# Side-chain substitutions in a minibinder against a phosphohydrolase

The target was a phosphohydrolase from Pseudomonadota.

Target sequence: MQIIEDFPQLEAILADWKNTIGKDYNGYRHHLYRMINICFALHPCDEEQQRKVFIAAAFHDIGIWTDHTVDYIPPSIPPALHYLQEHGLQAWAEEISLMIREHHKVRAYTDPSYPLVEQFRQADLVDFSLGAVRFGLDKHFISELKRRFPNAGFHKNLAQLGGKWFLKHPLNPLPMMKW

Starting binder sequence: GIKELLIRILFFSILAFLLYVSNVAKDYEDNNDGDGADEKGDEIEEELFQTFFGKLFKWKDKYL

Predicted complex (target, then binder):
């Protein structure tokens, strides 16, 4: 299984957000490259589906930096919807919103109307778990992804933000997660 | 109910694990100033992730 090392469509979207993400840009970009490769490996995506994945991925965690919060899913959706409107892609608003809203759902997303939603959730869970969860993917493929796109502090930074959130909200320890 | 409690325990366990791993990797890097400290911290993190999530998801599937 081959690793794709360049996603020009993703890079075009991320270029506008590099200053917002700041010092975390490399770690986020590496997470996205691993996650998208995993997503395409889970099930074949046509060109339209690939474009949807690039858009959802670029924005799915963006609330970390736009709103400086570990409760980042709600603030990640408006920038994604704005991007869709700017590019005449308003018809994708429901699907992209669901891909972002459901990506930290612990149980499978079972609505067959938008199959990319479950596929995207699984891809993010594989990377979030550092490949401990694989959904049948070859562990050598995931190991090679981690070698080519190192973590660069991404998971560590997310843990630290979660800890700071917990000190303020001890009864809601992982606000981005849902059942 | 019991289901809601188990879900809360699941999320708390994930957070506690992430904080533990973050502190373990940071402690290793702070105490080892030489070359390769970051790579060794990453290896420790990966081993801990494999163990924790493997056991956690078995527990979730059994009880939830």
């Amino acid at each position: 299984m081959q690793i794709i090392e360049d996603f020009p469509q993703l890079e075009a979207i991320l270029a506008d957000w590099k200053n917002t993400i700041g010092k975390d840009y490399n770690g986020y970009r590496h997470h996205l490259y691993r996650m998208i490769n995993i997503c395409f490996a889970l099930h074949p995506c046509d060109e339209e589906q690939q474009r949807k994945v690039f858009i959802a991925a670029a924005f799915h965690d963006i609330g970390i930096w736009t709103d400086h919060t570990v409760d980042y899913i709600p603030p990640s959706i408006p920038p994604a919807l704005h991007y869709l409107q700017e590019h005449g892609l308003q018809a994708w608003a429901e699907e992209i919103s669901l891909m972002i809203r459901e990506h930290h759902k612990v149980r499978a997303y079972t609505d067959p109307s938008y199959p990319l939603v479950e596929q995207f959730r699984q891809a993010d869970l594989v990377d979030f778990s550092l490949g401990a969860v694989r959904f049948g993917l070859d562990k050598h493929f995931i190991s090679e992804l981690k070698r080519r796109f190192p973590n660069a502090g991404f998971h560590k930074n997310l843990a630290q933000l979660g800890g700071k959130w917990f000190l303020k909200h001890p009864l809601n320890p992982l606000p981005m997660m849902k059942w | 109910g019991i289901k809601e409690l188990l879900i809360r325990i699941l999320f708390f366990s994930i957070l506690a694990f992430l904080l533990y791993v973050s502190n373990v990797a940071k402690d290793y890097e702070d105490n080892n100033d030489g070359d390769g400290a970051d790579e060794k911290g990453d290896e420790i993190e990966e081993e801990l992730f494999q163990t924790f999530f493997g056991k956690l998801f078995k527990w979730k599937d059994k009880y939830l």

All structures and binding outcomes described here were computed rather than measured.

## Mutant 1: F11->W

In the starting design, which served as the reference until a mutant surpassed it, F11 of the binder's first helix lay against target V106, L174, M177 and K178. Bearing the F11->W substitution, the binder was predicted to bind the target less strongly. No reliable bound arrangement emerged, possibly because the larger indole did not fit this mostly nonpolar site.

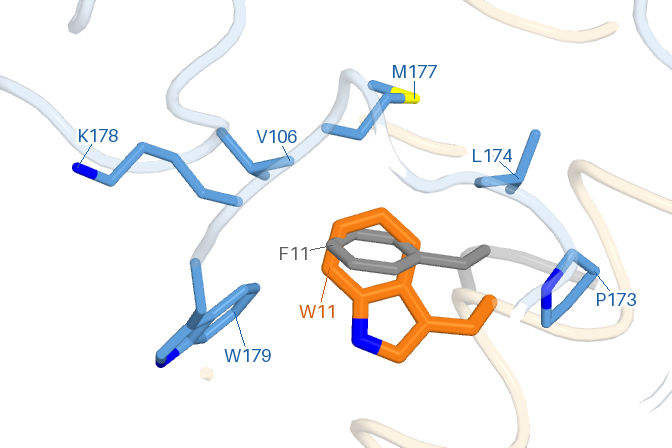
F11->W near target V106, L174, M177 and K178, with the old side chain gray, the new one orange and target residues blue. The close-ups each come from a single predicted structure, whose polar contacts are dashed; the text counts only contacts that most of the models share.

## Mutant 2: L64->K

L64, in the loop ending the binder, rested on target W179. The modelled interaction between the target and the L64->K variant suffered. The mutant could not be placed with confidence. A flexible, charged lysine probably covered the tryptophan ring less well than leucine had.

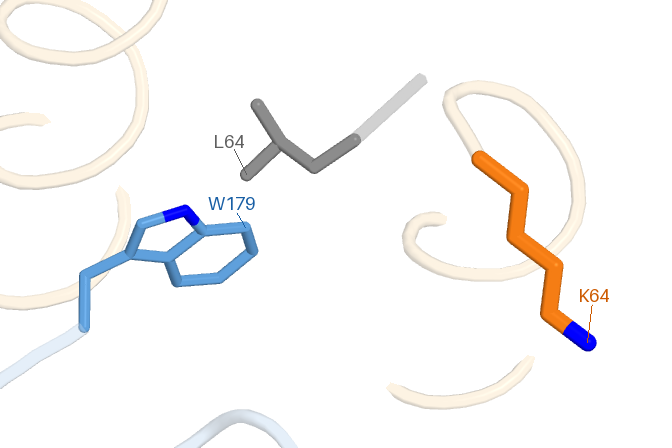
L64->K beside target W179, with the mutant superimposed on the earlier design's pose.

## Mutant 3: Q50->V

Q50, on the binder's second helix, touched A132 in a target loop. Relative to the reference, Q50->V made the design a poorer predicted binder. Its position on the target was uncertain. Valine is shorter, has no side-chain hydrogen bonding and suits helices less well, any of which may have mattered.

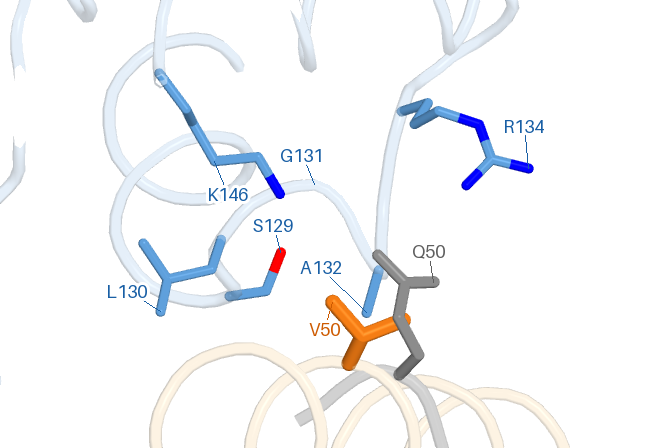
Q50->V with target S129, L130, G131 and A132.

## Mutant 4: F11->L

Leucine replaced the binder's F11 ring, which had met target V106, L174, M177 and K178. On this prediction, F11->L would make binding weaker. The complex had no well-defined geometry. Since both a larger aromatic and a smaller aliphatic residue fell short, the site appeared to select for the size and flat shape of phenylalanine.

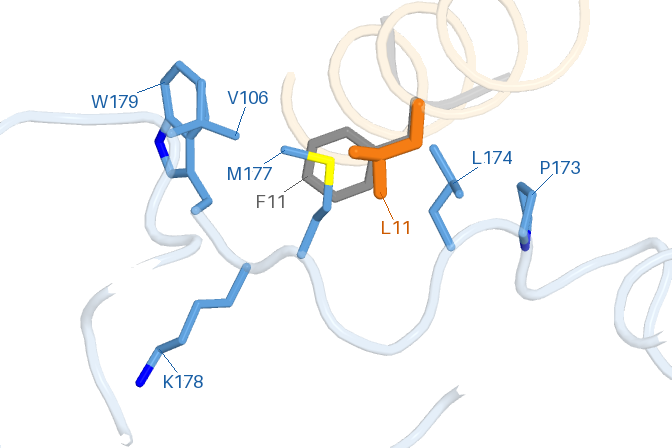
F11->L among target V106, L174, M177 and K178.

## Mutant 5: F53->W

F53, on the binder's second helix, contacted target F128, S129 and A132. The model suggested that F53->W hindered recognition of the target. It gave no dependable picture of the new contacts. Tryptophan preserved aromatic character, but its bulk may have been hard to accommodate beside target F128.

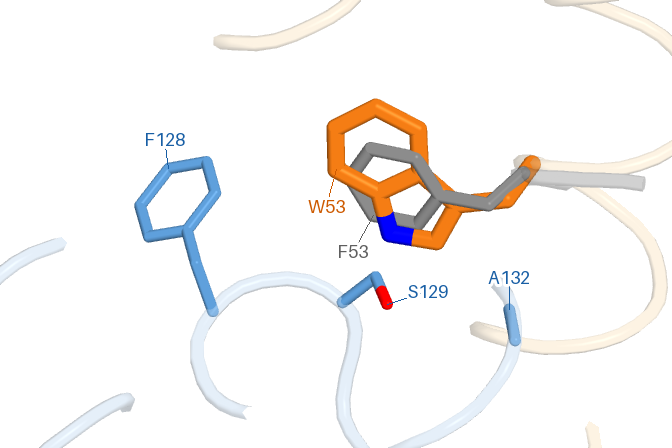
F53->W with target F128, S129 and A132.

## Mutant 6: F53->H

Histidine next took the place of binder F53 opposite target F128, S129 and A132. The F53->H variant showed poorer predicted binding. Its binding mode was unresolved. The smaller, more polar ring was probably an inferior partner for the nonpolar side chains of that patch.

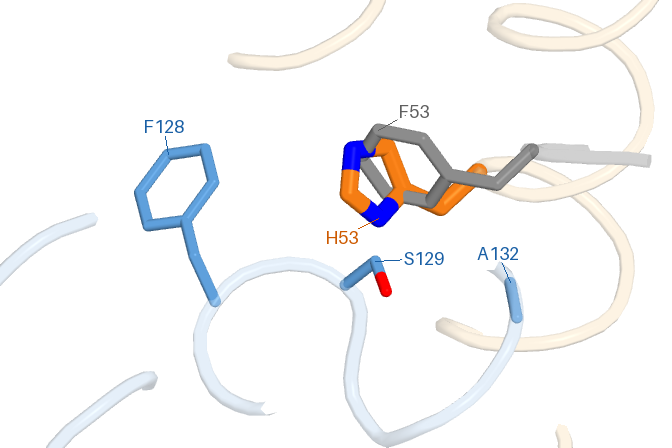
F53->H beside target F128, S129 and A132.

## Mutant 7: I7->E

I7, on the binder's first helix, leaned on target W179. Bearing the I7->E substitution, the binder was expected to hold the target less strongly. No convincing complex was obtained. Glutamate likely gave up hydrophobic contact with the indole and introduced a charge that was costly to shield from water.

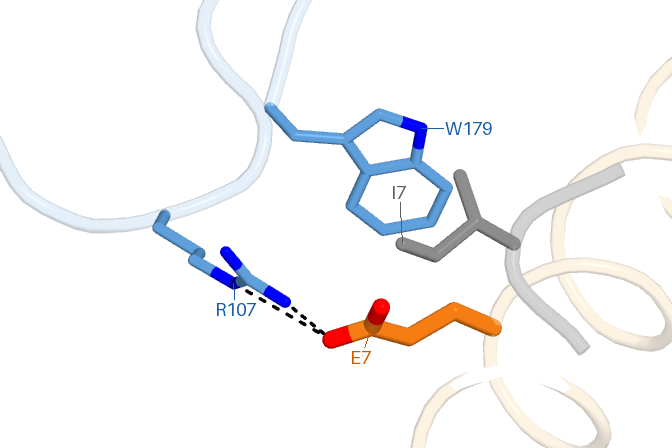
I7->E near target R107 and W179.

## Mutant 8: F53->L

This substitution made binder F53 aliphatic where it had touched target F128, S129 and A132. The computed interaction between the target and the F53->L variant suffered. Its contacts could not be assigned reliably. With tryptophan, histidine and leucine all behind phenylalanine, neither a ring nor hydrophobicity alone seemed sufficient.

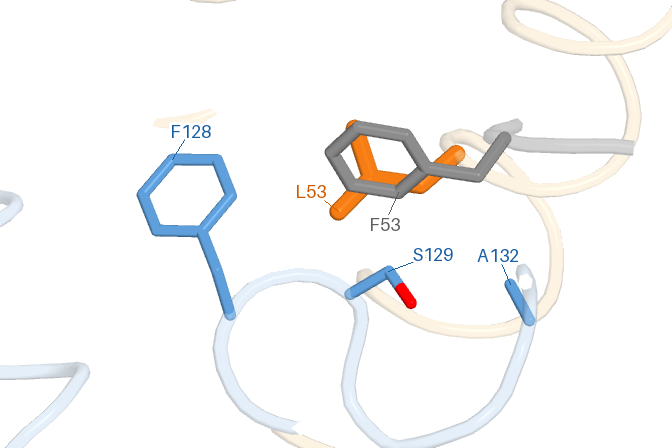
F53->L opposite target F128, S129 and A132.

## Mutant 9: F49->M

Binder F49, one helical turn before F53, lay against target S129 and L130. Relative to the reference, F49->M yielded a poorer binder in the prediction. The mutant had no trustworthy placement, and the starting design remained the reference. Flexible methionine may have been unable to reproduce the broad, rigid face of the ring.

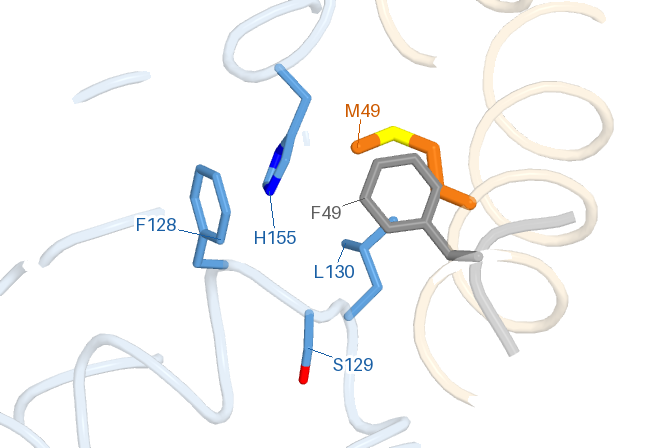
F49->M with target F128, S129, L130 and H155.

## Mutant 10: G41->L

G41 sat in the binder's second helix and made no consistent contact with the target. On this prediction, G41->L would make binding stronger, and the mutant became the reference.

L41 formed no lasting contact either, and binder E45 lost its packing against target L130, so the contacts did not explain the gain. Leucine favors helices much more than glycine does, and it may have steadied the helix that presented F49 and F53.

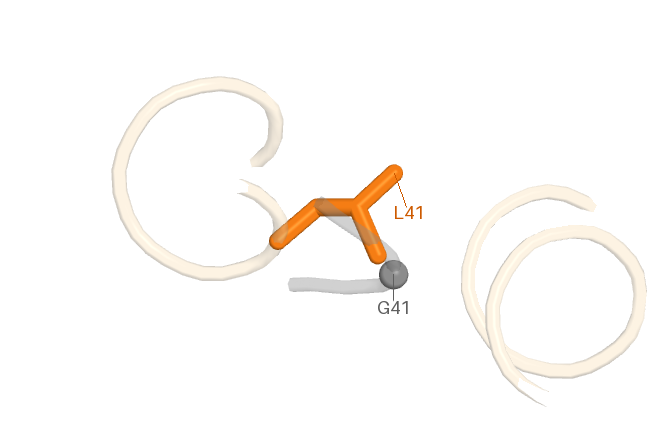
G41->L, with no target residue close enough to be drawn.

## Mutant 11: L64->G

In the reference now carrying L41, glycine removed the binder's L64 side chain from target W179. The model suggested that L64->G hindered recognition. G64 only grazed W179, while binder L10 gained contact with that ring and binder L19 left target A159. The loss of nonpolar cover at the terminus probably outweighed anything L10 supplied.

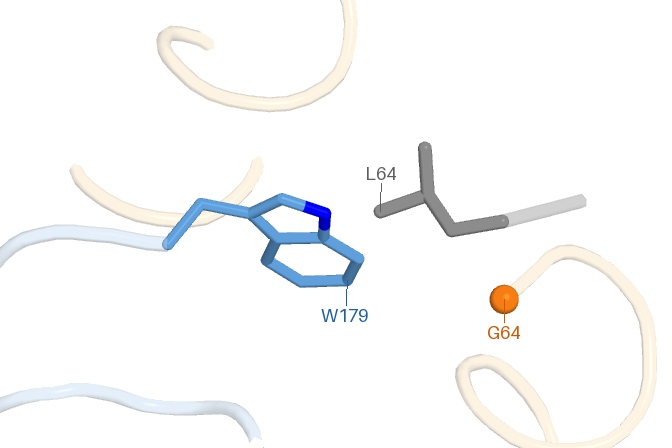
L64->G next to target W179.

## Mutant 12: L64->I

Binder L64, which had rested on target W179, was exchanged for its isomer. The L64->I variant showed poorer computed binding. I64 still met W179, and binder F57 gained a contact with target L125 relative to the reference, so the contacts offered no clear cause. Taken with lysine and glycine, the result hinted that the particular shape of leucine mattered.

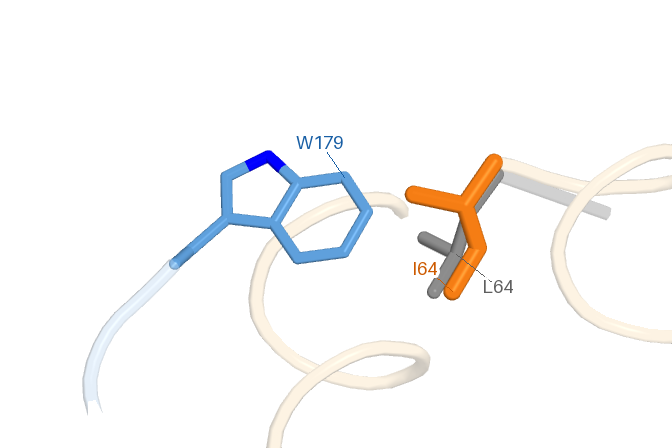
L64->I beside target W179.

## Mutant 13: I14->A

I14, on the binder's first helix, bridged target F128, L174 and M177. Bearing the I14->A substitution, the binder was predicted to bind far less strongly, and the reference was kept. No credible bound structure was found. A lone methyl group presumably could not fill the space between these hydrophobic residues.

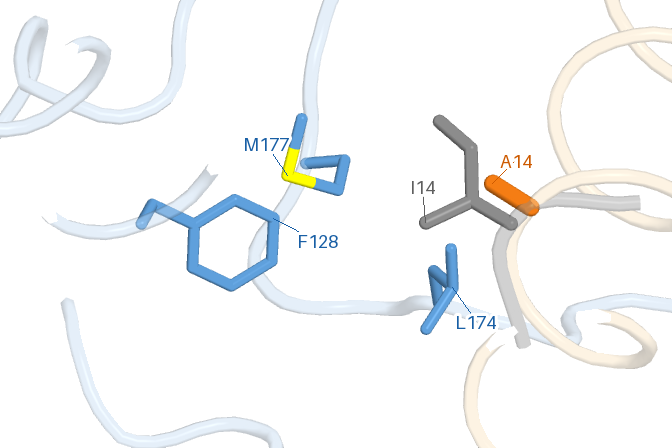
I14->A among target F128, L174 and M177.

## Mutant 14: E46->D

E46, on the binder's second helix, formed a salt bridge with target K146. The predicted interaction between the target and the E46->D variant benefited greatly, and D46 joined L41 in the reference.

D46 kept the salt bridge, while contacts changed along the binder's first helix. F11 gained target P173, L15 gained target W165, and A16 gained target F166. Meanwhile F11 lost target L174 and M177, and I14 lost target F128. Holding the same charge pair with a shorter side chain may have seated the binder differently, although this mixed exchange did not itself account for so large a gain.

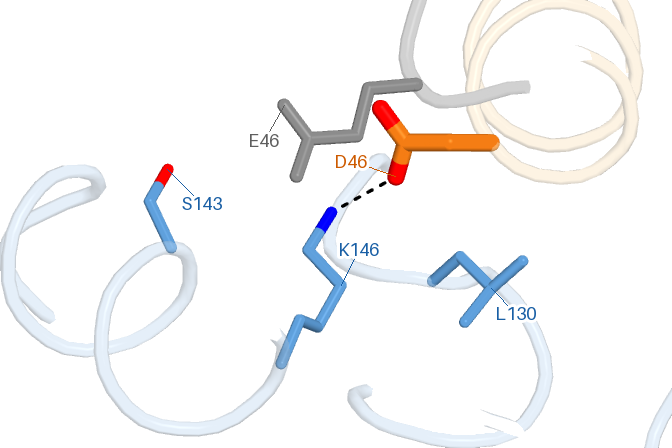
E46->D with target L130, S143 and K146.

## Mutant 15: W59->F

W59, late in the binder's second helix, had no persistent partner on the target. Relative to the reference, W59->F made the design a poorer predicted binder. F59 also lacked a steady target contact, and binder L15 picked up target P173, which left the decline unexplained. The larger ring may have supported the binder's own fold.

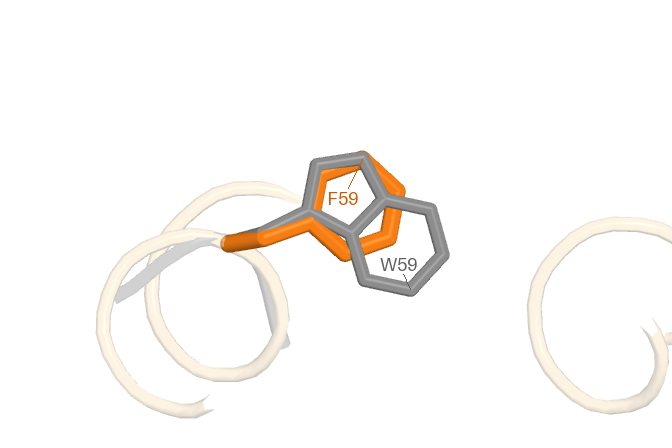
W59->F, with no target residue near enough to appear.

## Mutant 16: F12->L

F12, on the binder's first helix, lay against target F166. On this prediction, F12->L would leave binding about the same, and the substitution was not carried forward.

L12 touched target L171 instead. Binder R8 gained a hydrogen bond to the L171 backbone and a contact with target P173, and binder F11 regained target M177. These loop contacts plausibly offset the lost aromatic pairing.

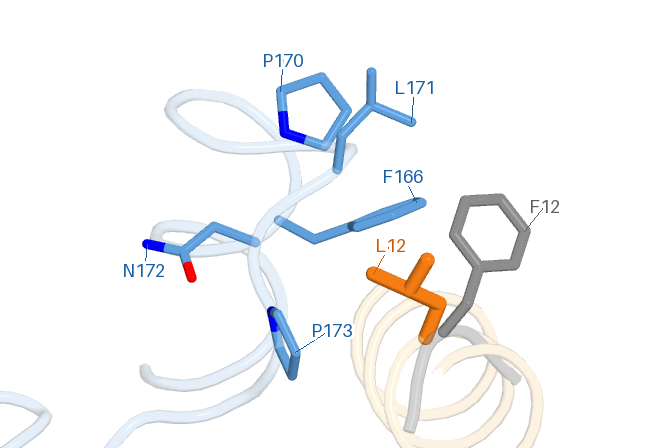
F12->L near target F166, L171 and P173.

## Mutant 17: L15->A

In the reference, L15 of the binder's first helix contacted target W165, F166 and L174. The model suggested that L15->A enhanced recognition of the target, and the substitution was kept.

A15 retained F166 and L174 and met target P173 in place of W165. Binder F11 traded P173 for L174, binder L10 gained target W179, and binder L18 lost target G162. A small, helix-favoring residue may have let the helix settle more comfortably against the target's 173–174 loop.

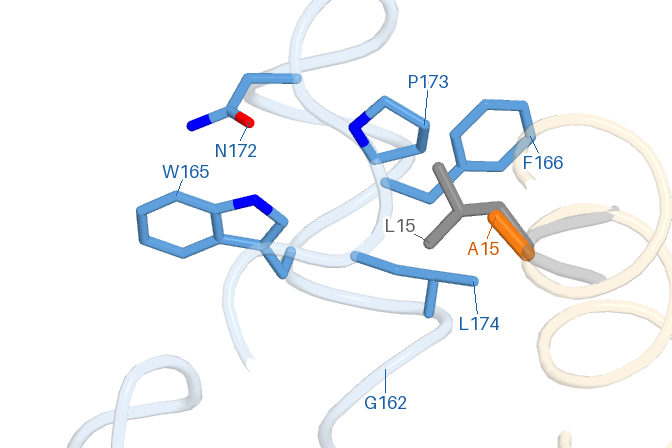
L15->A with target W165, F166, P173 and L174.

## The design combining L15->A, G41->L and E46->D

The best design overall carried these three substitutions, and its predicted binding was far better than that of the starting design.

Final binder sequence: GIKELLIRILFFSIAAFLLYVSNVAKDYEDNNDGDGADEKLDEIEDELFQTFFGKLFKWKDKYL

Its interface was modelled with confidence and included contacts absent at the start. On the binder's first helix, V21 and S22 reached target A159, A25 touched target K156, and E29 formed a salt bridge with the same lysine. On the second, D42 and E45 hydrogen-bonded to target N151, and Q50 to the backbone of target L130. None of these could be credited to a single substitution.

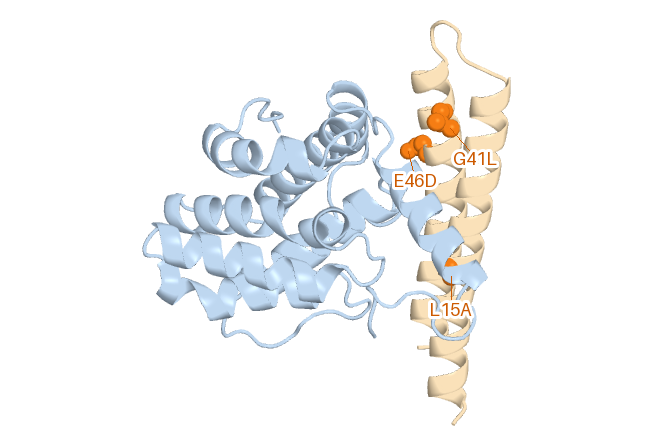
The whole final complex, with the target pale blue, the binder pale orange and the side chains changed by L15->A, G41->L and E46->D as orange spheres.

## What this target wants from a binder

The predictions favored a hydrophobic face of closely matched side chains. On the binder's first helix, this meant phenylalanine at 11 against target V106, L174, M177 and K178, and a substantial aliphatic residue at 14 against L174 and M177. On the second, it meant phenylalanines at 49 and 53 over target residues 128–130. Target W179 was best served, among the residues tried, by binder I7 and L64.

Polar recognition favored the shorter acid, aspartate, at binder position 46 opposite target K146, and glutamine over valine at 50. Away from the contact surface, leucine was preferred to glycine at 41 and tryptophan to phenylalanine at 59, perhaps through effects on the fold. With L41 and D46 present, position 12 accepted leucine or phenylalanine, and position 15 favored alanine over leucine.

The predictions argued against resizing the rings at binder positions 11 and 53, putting methionine at 49, placing a charge at 7 or 64, and removing or rebranching the terminal leucine side chain. Above all, they disfavored trimming I14 to alanine, even though alanine was preferred at the very next position.